Q: The target is the global transcriptional regulator CodY from Alicyclobacillaceae, possibly just one domain of it.

Target sequence: MDLLNKVRELGQLLHSSNDQVEFDDVAEFLSKVLSSNVYIVGRKGKILGYGVAEHALTEEWLDIMTKDQRFPGDFNKHLLRIEQTVVNLDETQKQPFYVFSPEENESFRSKYVSVAPVIGARERQGTLLFARSERPFEEDDLILAEYSATIVALEIVHARQQQKEEESRQRALAHLAVESLSFSELQAAKYLLDAVRESSDGIVVSSQIADEHGVTRSVIVNSIRKLESAGTIESRSLGMKGTHLRVLNAFVEDEIARQFER

Starting nanobody, numbered sequentially along the chain: QVQLVESGGGLVRPGGSLRLSCAASGSLSDTLRMGWYRQAPGKQRELVARIYVGGKIRYADSVKGRFTISRDNAKNAVYLQMNSLKPEDTAVYYCNALFRRSPFRTYWGQGTQVTVSS

Predicted structure:
């Protein structure tokens, strides 16, 4: 099929109205279009998505893709040294592909392997790998690979920015929630969350914490109410058995510790 | 237009089994992937299982070992076999398809209710 249609189809896949397109979807689409195994790998070797066109993967490689979802550190380290798209890697010149290469480990048994650096926001975001055996990669495949690497880079940068925005929101929420606590409520919150962390089931008994640490039960209840109203924890009364607490905000414990030390 | 119609939901006791079916008006060979999602009241819709045209399957961690997704191209259907059901599996289950024809839209069924209750 012609290159223009392949480029348009990839663009349409990524701009679908449902926002449900994932890296696996991109990798599976590329795998079909290029008749290749395709791997989208993050900077640290995490397999963000993969697509398989060749049926015979080694059991070790299948475990990496399905269970570990992460390239071995030495392999990924060598991939990161490839700073420009390389088409039809010569196996005699590229030692990273031998990390699995006793004859018995044939995960990249594809005759032709191409690597496209994934660069976005002026940084290496990852690596795009293509592997097939039936024919060498040609100029049109290179163009699609580089176009795909650019789009994948934008998606990685976007996903990281969304994560940073969410983390910033969560940190701000934790700060506001903890700042609303009186000193005694801050102490109670520390004891509560320490107790939750040490428990196997997230159940705490307010009267036991009050007795152990010399705080009032009303201060403990107020701490729970304030943290819950801010959305940093979730609580459920179990009556005489105590209270089930679940920490919803990953930063609230650190914020309590930081303010408690002042 | 592509239509997806789920069936097989219902009420079942904990530990029981159900088999969901999804019938498609278009050929399943034209899909990039098919899948099942679920949404419990007050919660976000979450992936349950997904099968790609090449055979790759993904499961949510919460259902691994209990649920099995399969497809039958001759019957133009995708199935979700649900075993060892728990009350936490109670949700509306949606069939989903991503077709490899332009405009590459995802399509959703209307959903089928699964209730796991003593």
């Amino acid at each position: 099929m012609d290159l223009l249609n392949k480029v348009r189809e990839l663009g349409q896949l990524l701009h679908s109205s449902n926002d449900q397109v994932e890296f696996d979807d991109v990798a599976e689409f590329l795998s079909k279009v290029l008749s290749s195994n395709v791997y989208i790998v993050g900077r640290k070797g995490k397999i963000l998505g993969y697509g398989v066109a060749e049926h015979a993967l080694t059991e070790e490689w299948l475990d990496i893709m399905t269970k570990d979802q992460r390239f071995p550190g030495d392999f990924n380290k060598h991939l990161l040294r490839i700073e420009q798209t390389v088409v039809n890697l010569d196996e005699t010149q590229k030692q990273p592909f031998y990390v699995f290469s006793p004859e018995e480990n044939e995960s990249f048994r594809s005759k032709y392997v191409s690597v496209a650096p994934v660069i976005g926001a002026r940084e290496r975001q990852g690596t795009l790998l293509f592997a097939r055996s039936e024919r060498p990669f040609e100029e049109d495949d290179l163009i699609l690979a580089e176009y795909s690497a650019t789009i994948v880079a934008l998606e990685i940068v976007h996903a990281r920015q969304q994560q940073k925005e969410e983390e910033s929101r969560q940190r701000a929420l934790a700060h506001l929630a903890v700042e609303s606590l009186s000193f005694s409520e801050l102490q109670a919150a520390k004891y509560l969350l320490d107790a939750v962390r040490e428990s196997s089931d997230g159940i705490v008994v307010s009267s036991q914490i009050a007795d152990e640490h010399g705080v009032t039960r009303s201060v403990i209840v107020n701490s729970i109410r304030k943290l819950e109203s801010a959305g940093t924890i979730e609580s459920r009364s179990l009556g005489m058995k105590g209270t089930h607490l679940r920490v919803l905000n990953a930063f609230v414990e650190d914020e309590i510790a930081r303010q408690f030390e002042r | 237009q592509v239509q997806l119609v789920e069936s097989g939901g219902g009420l079942v006791r904990p530990g029981g089994s159900l088999r969901l079916s999804c019938a498609a008006s278009g050929s399943l060979s034209d899909t990039l992937r098919m899948g099942w999602y679920r949404q419990a009241p007050g919660k976000q819709r979450e992936l349950v299982a997904r099968i790609y045209v090449g055979g790759k399957i993904r499961y949510a961690d919460s259902v691994k070992g209990r649920f099995t997704i399969s497809r039958d191209n001759a019957k133009n259907a995708v199935y979700l076999q649900m075993n060892s059901l728990k009350p936490e599996d109670t949700a509306v289950y949606y069939c989903n398809a991503l077709f490899r024809r332009s405009p590459f839209r995802t399509y959703w069924g209307q959903g089928t209710q699964v209730t796991v209750s003593s």

A: Every structure here, and every gain, loss or lack of change, is a computed estimate rather than a measurement.

Q: The first step is Leu98Thr, in the binder's CDR3. What happens?

A: The modelled interaction stays about the same. Leu98 only grazes the target's Leu13 and Asp25, and the smaller threonine makes no lasting contact. The binder's Thr106 also loses its hydrogen bond to target Asn18, apparently at little cost. The starting design remains the current lead.

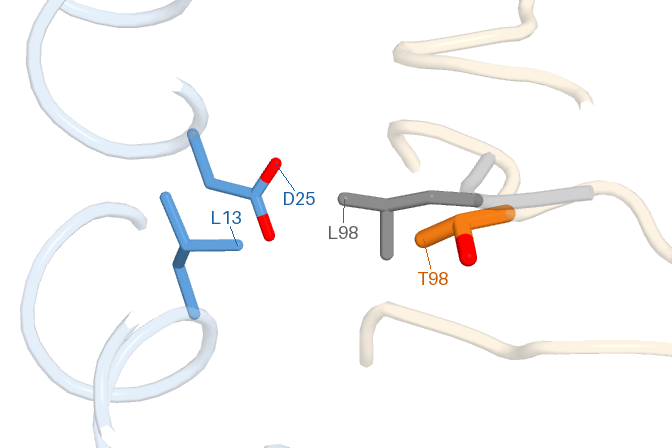
Leu98Thr beside the target's Leu13 and Asp25, with the old side chain in gray, the new one in orange and target residues in blue. Dashes in these pictures mark polar contacts in a single prediction; the text goes by what most predictions agree on, which may be fewer bonds.

Q: What about Arg58Lys in CDR2 together with Ser102Gly in CDR3?

A: Again the modelled interaction holds roughly level. Arg58 forms a salt bridge with the target's Asp24, whereas lysine pairs with Glu22. Glycine gives up Ser102's hydrogen bond to target Gln12. Elsewhere, binder Arg100 gains a salt bridge to Glu9, while binder Phe104 leaves Glu9 and the Thr106 bond to Asn18 disappears. The gains and losses may offset each other, and neither edit is kept.

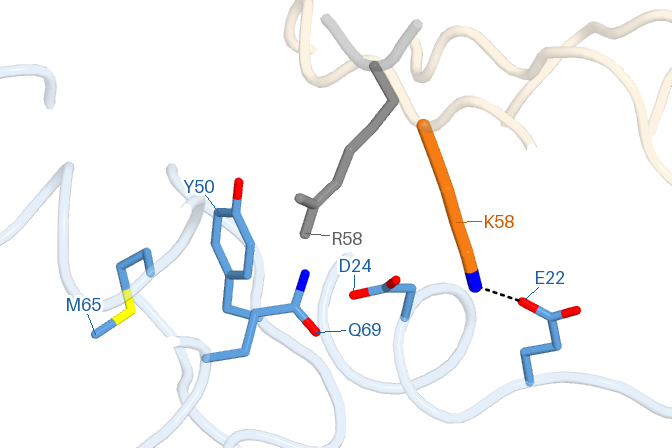
Arg58Lys with the target's Glu22, Asp24, Tyr50, Met65 and Gln69.

Q: How does Phe104Trp, in CDR3, fare?

A: The modelled interaction gets stronger. Phe104 lies against the target's helical residues Glu9, Gln12, Leu13 and Phe29. Tryptophan still rests on Gln12, Leu13 and Phe29, and it hydrogen-bonds to the backbone of Glu9. A broader ring with an NH donor probably suits this greasy patch with a polar rim, even though binder Ser102 and Thr106 lose their hydrogen bonds. This design becomes the current lead.

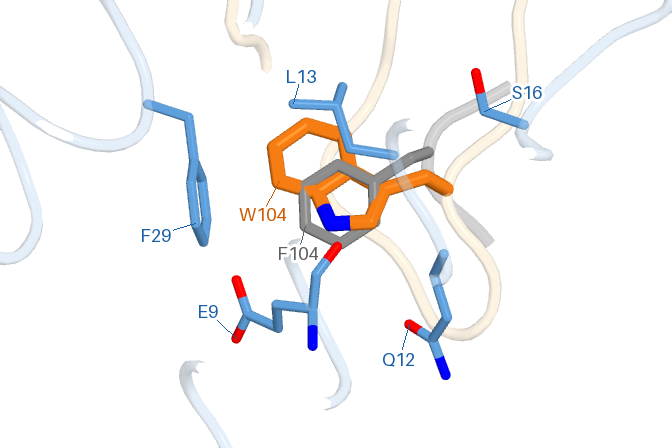
Phe104Trp among the target's Glu9, Gln12, Leu13, Ser16 and Phe29.

Q: And Arg101Gly, in the same loop?

A: This makes the modelled interaction stronger. Arg101 has no consistent partner on the target, and glycine merely brushes Gln12, so the position's own contacts explain little. Next door, though, binder Ser102 recovers its hydrogen bond to Gln12. Glycine permits backbone angles that other residues find costly, which may help the loop settle. Gly101 joins Trp104 in the current lead.

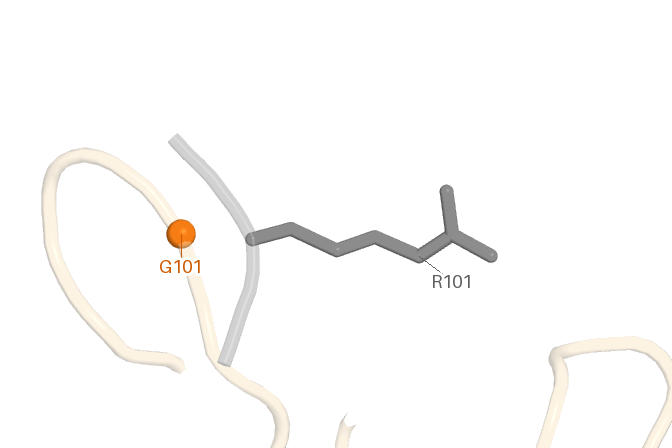
Arg101Gly, with no target residue near enough to be drawn.

Q: What does Arg100Lys, also in CDR3, do?

A: It leaves the modelled interaction essentially unchanged. In the current lead, Arg100 makes a salt bridge with the target's Glu9 but sits near the like-charged Lys32. Lysine keeps the bridge, leans on Glu9 and is no longer close to Lys32. Avoiding that possible repulsion brings no evident benefit, and Arg100 stays.

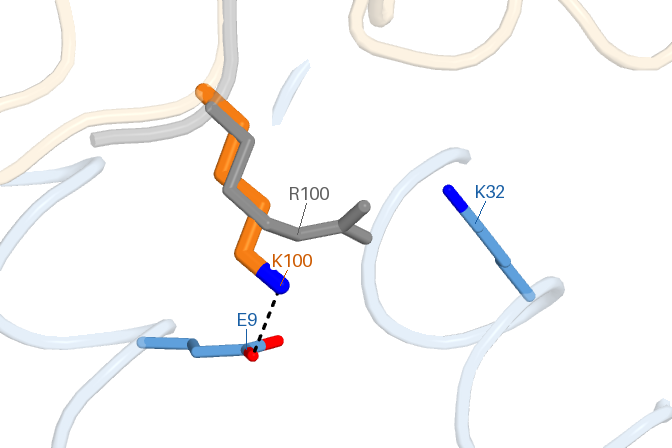
Arg100Lys with the target's Glu9 and Lys32.

Q: Suppose Gly54Ser in CDR2 is combined with Arg100Tyr in CDR3?

A: With this pair, the modelled interaction gets stronger. Gly54 hardly reaches the target's Glu28 and Val52, while serine hydrogen-bonds to Glu28. Tyr100 gives up the Glu9 salt bridge and lies against target Phe29 and Lys32, replacing a meeting of like charges with aromatic packing.

The binder also repositions. Its Leu98 now presses on Asp25, its Trp104 reaches Val21, and its Ser102 rests against Gln12 without the hydrogen bond. Either edit could account for the gain, so neither gets sole credit. Both enter the current lead.

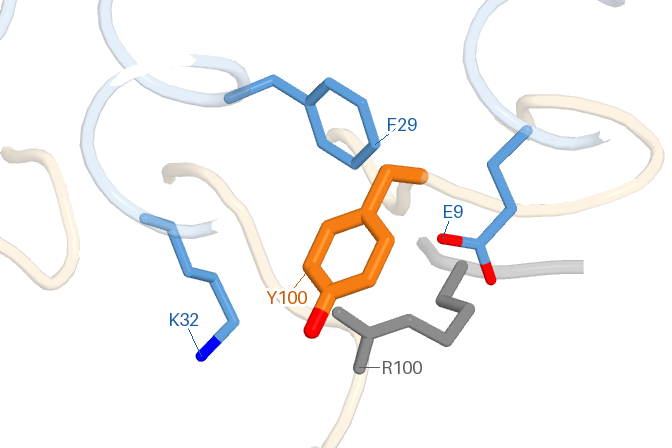
Arg100Tyr with the target's Glu9, Phe29 and Lys32.

Q: What comes of Tyr52Asp, in CDR2?

A: The modelled interaction gets much weaker. The binder's Tyr52 sits against the target's Asp24, Asp25 and Glu28 and hydrogen-bonds to Asp25. With aspartate, the binder cannot be placed reliably, so there are no new contacts to interpret. Removing the ring and bringing a negative charge into an acidic cluster are both likely to hurt. The edit is dropped.

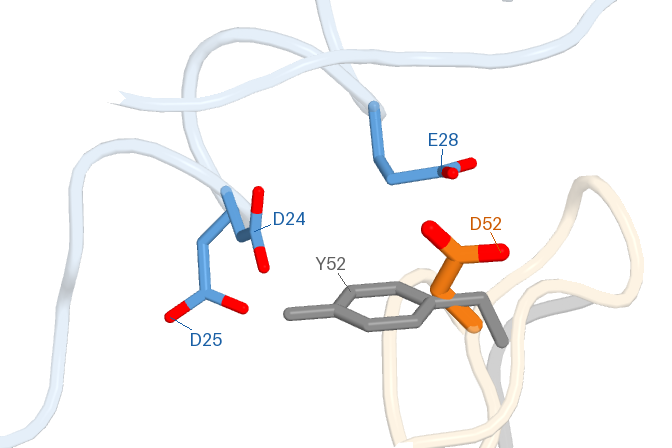
Tyr52Asp, laid onto the earlier design's pose, with the target's Asp24, Asp25 and Glu28.

Q: What if Arg58Lys is made on its own?

A: There is little change in the modelled interaction. Arg58 here bridges to the target's Asp24 and touches its Tyr50, while lysine makes only glancing contact with Glu22 and Asp24. That suggests this particular salt bridge is dispensable, at least while a positive charge remains nearby. The current lead keeps arginine.

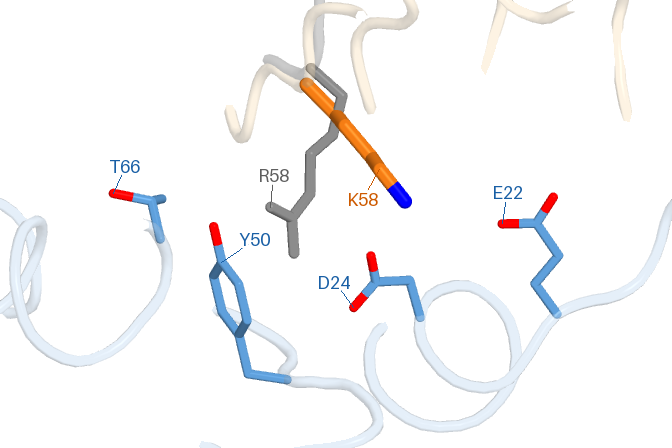
Arg58Lys with the target's Glu22, Asp24, Tyr50 and Thr66.

Q: How about Leu32Tyr in CDR1 with Gly101Leu in CDR3?

A: Together they make the modelled interaction far weaker. The binder's Leu32 nestles against target Asp25 and Glu28. Tyrosine extends that contact to Phe29 and hydrogen-bonds to the backbone of Asp25 and Phe29. Leu101 loses even glycine's light touch on Glu9 and Gln12.

The binder moves, with its Arg50 gaining contacts to Glu22 and Asp24 and its Tyr52 bonding to the Asp25 backbone. However, its Tyr100 comes away from Phe29 and Lys32, and its Leu98 from Asp25. The new ring may crowd out Tyr100, or leucine may restrict the loop; this step cannot separate the two. Neither edit is retained.

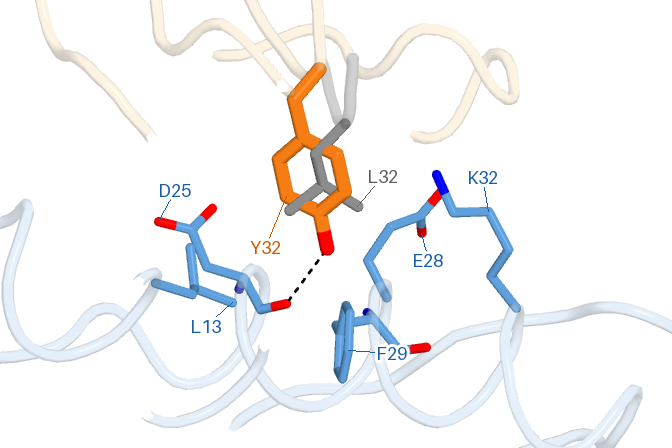
Leu32Tyr with the target's Leu13, Asp25, Glu28, Phe29 and Lys32.

Q: What is the effect of Ser54Asn, in CDR2?

A: The modelled interaction gets weaker. Asparagine preserves serine's hydrogen bond to the target's Glu28 and adds one to the backbone of target Val52, so the contacts do not explain the loss. The larger amide may fit less comfortably or cost more to strip of water. Serine stays.

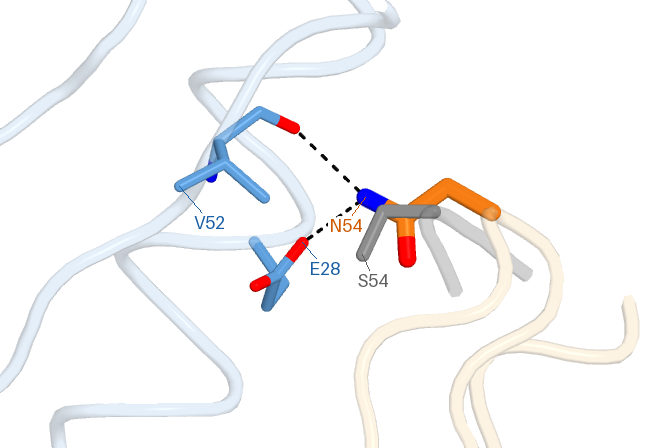
Ser54Asn with the target's Glu28 and Val52.

Q: And Ser54Tyr, paired with Arg105Tyr in CDR3?

A: Here the modelled interaction becomes much weaker. Tyr54 abandons the hydrogen bond to the target's Glu28 and lies against Lys32, to which binder Tyr100 now hydrogen-bonds. Position 105 only skims target Asn18 with either side chain. Taken with the asparagine result, this suggests that position 54 prefers something small, though Arg105Tyr may share the blame. The current lead is unchanged.

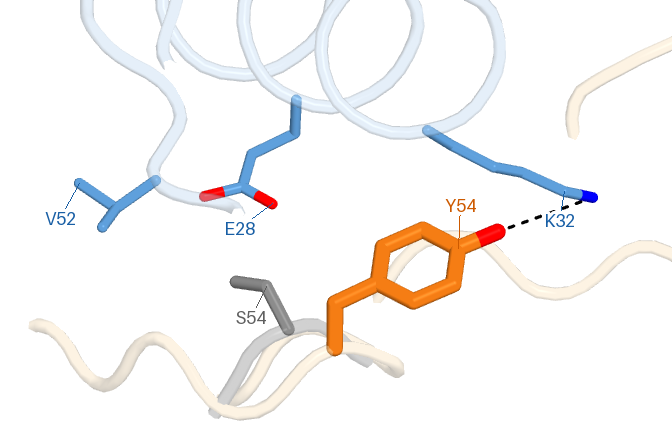
Ser54Tyr with the target's Glu28, Lys32 and Val52.

Q: Where does Ser102Arg, in CDR3, leave things?

A: The modelled interaction is about as strong as before. Serine touches the target's Gln12, whereas arginine stretches across Arg8, Glu9 and Gln12, bringing its charge close to that of Arg8. Binder Ser54 gains contact with target Val52, and binder Arg58 loses its bridge to Asp24. The extra packing may be cancelled by these costs, and the edit is not adopted.

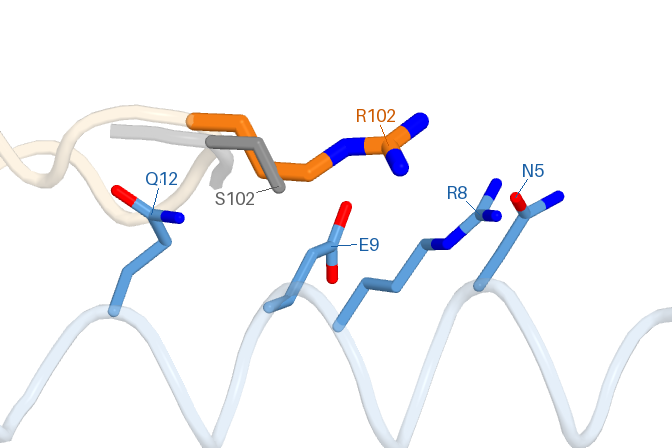
Ser102Arg with the target's Asn5, Arg8, Glu9 and Gln12.

Q: What happens with Lys56Tyr, in CDR2?

A: The modelled interaction weakens sharply. Lys56 forms salt bridges with the target's Asp24 and Glu28, lies along Glu28 and Tyr50, and hydrogen-bonds to the backbone of that tyrosine. The new ring offers only packing, against Asp24 and Tyr50.

The binder sits differently, and although its Arg50 picks up a bridge to Asp24, its Ser102 loses Gln12 and its Trp104 loses Val21. Lysine's charged tip seems to be an anchor that a neutral ring cannot replace, so it stays.

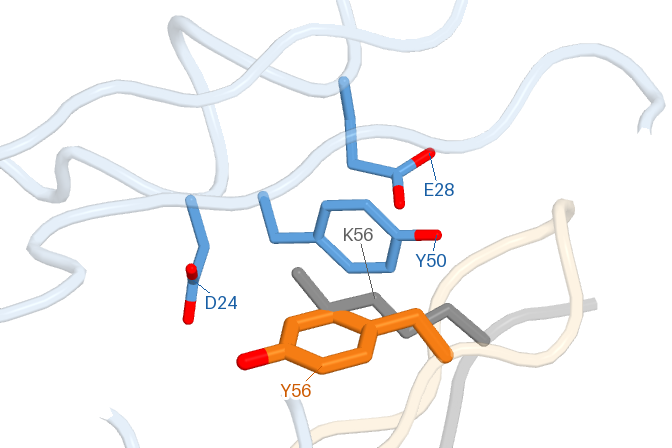
Lys56Tyr with the target's Asp24, Glu28 and Tyr50.

Q: What about Tyr52Phe in CDR2 alongside Trp104Asn in CDR3?

A: The result is a weaker modelled interaction. Without the hydroxyl, Phe52 still meets the target's Asp24 and Glu28 but loses Asp25, including the hydrogen bond. Asn104 keeps the bond to the Glu9 backbone and the contact with Leu13, but no longer reaches Val21 or Phe29. Binder Leu32 gains contact with Leu13, while binder Leu98 and Ser102 lose Asp25 and Gln12 respectively. The missing hydroxyl and the missing bulk are both plausible causes, and neither edit is kept.

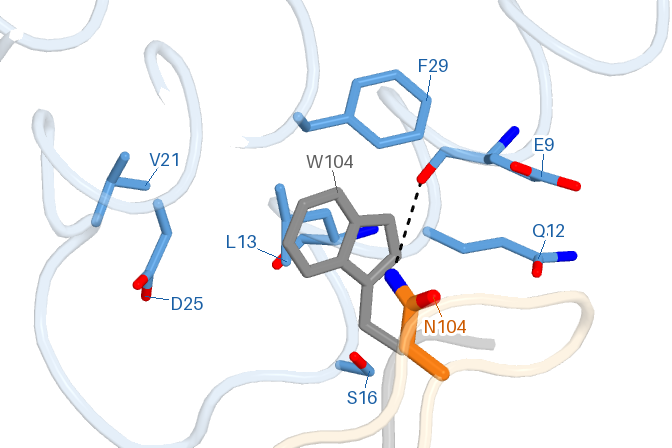
Trp104Asn with the target's Glu9, Gln12, Leu13, Ser16, Val21, Asp25 and Phe29.

Q: How does Ser102Glu, in CDR3, turn out?

A: The modelled interaction gets far weaker. Where serine rests on the target's Gln12, glutamate scarcely meets Gln12 or Arg8 and forms no salt bridge. Binder Lys56 gains packing against Asp24, but binder Leu98 loses Asp25 and Trp104 loses Val21. Since arginine is tolerated here, as is glycine in an earlier pair, charge is a likelier cause than size, perhaps through repulsion from target Glu9. Ser102 stays.

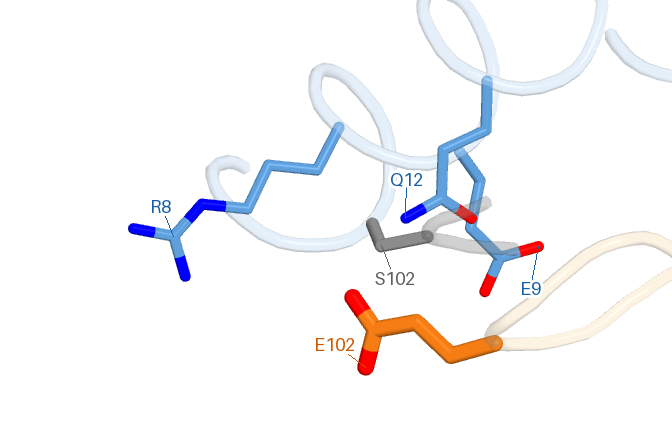
Ser102Glu with the target's Arg8, Glu9 and Gln12.

Q: Which design is best overall?

A: It is the current lead, carrying Gly54Ser, Arg100Tyr, Arg101Gly and Phe104Trp. Its modelled interaction is far stronger than the starting design's, and its interface is predicted with confidence.

Final sequence: QVQLVESGGGLVRPGGSLRLSCAASGSLSDTLRMGWYRQAPGKQRELVARIYVSGKIRYADSVKGRFTISRDNAKNAVYLQMNSLKPEDTAVYYCNALFYGSPWRTYWGQGTQVTVSS

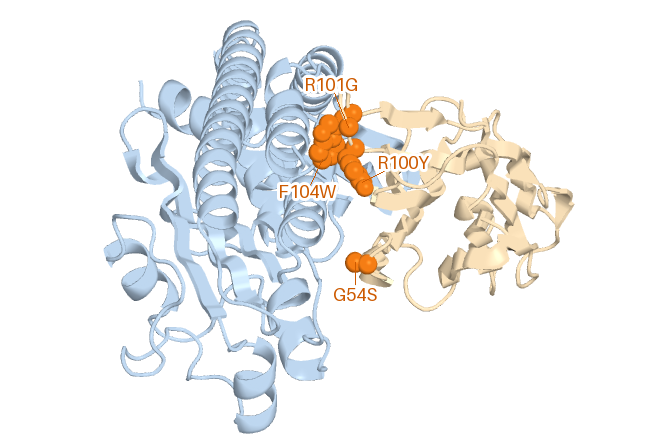
The whole final complex, with the target in pale blue, the binder in pale orange and the side chains that differ from the start as orange spheres.

Q: What does this target want from a binder?

A: The predictions favor positive charges and hydrogen-bond donors facing the target's acidic Glu22, Asp24, Asp25 and Glu28. The binder's Lys56 and Tyr52 appear central, with a small polar residue such as serine at 54. Its Arg33 and Arg50 add salt bridges, though neither is varied here, and position 58 accepts arginine or lysine.

Against the target's Leu13, Val21, Phe29 and Lys32, the predictions favor aromatic side chains: tryptophan at 104, which also bonds to the Glu9 backbone, and probably tyrosine at 100, with a flexible glycine at 101.

They disfavor acidic residues at binder positions 52 and 102, trading Lys56 for a neutral ring, and enlarging Ser54. Extra bulk at 32 and 101 is suspect too, though tried only in combination. Added hydrogen bonds alone do not ensure a stronger modelled interaction.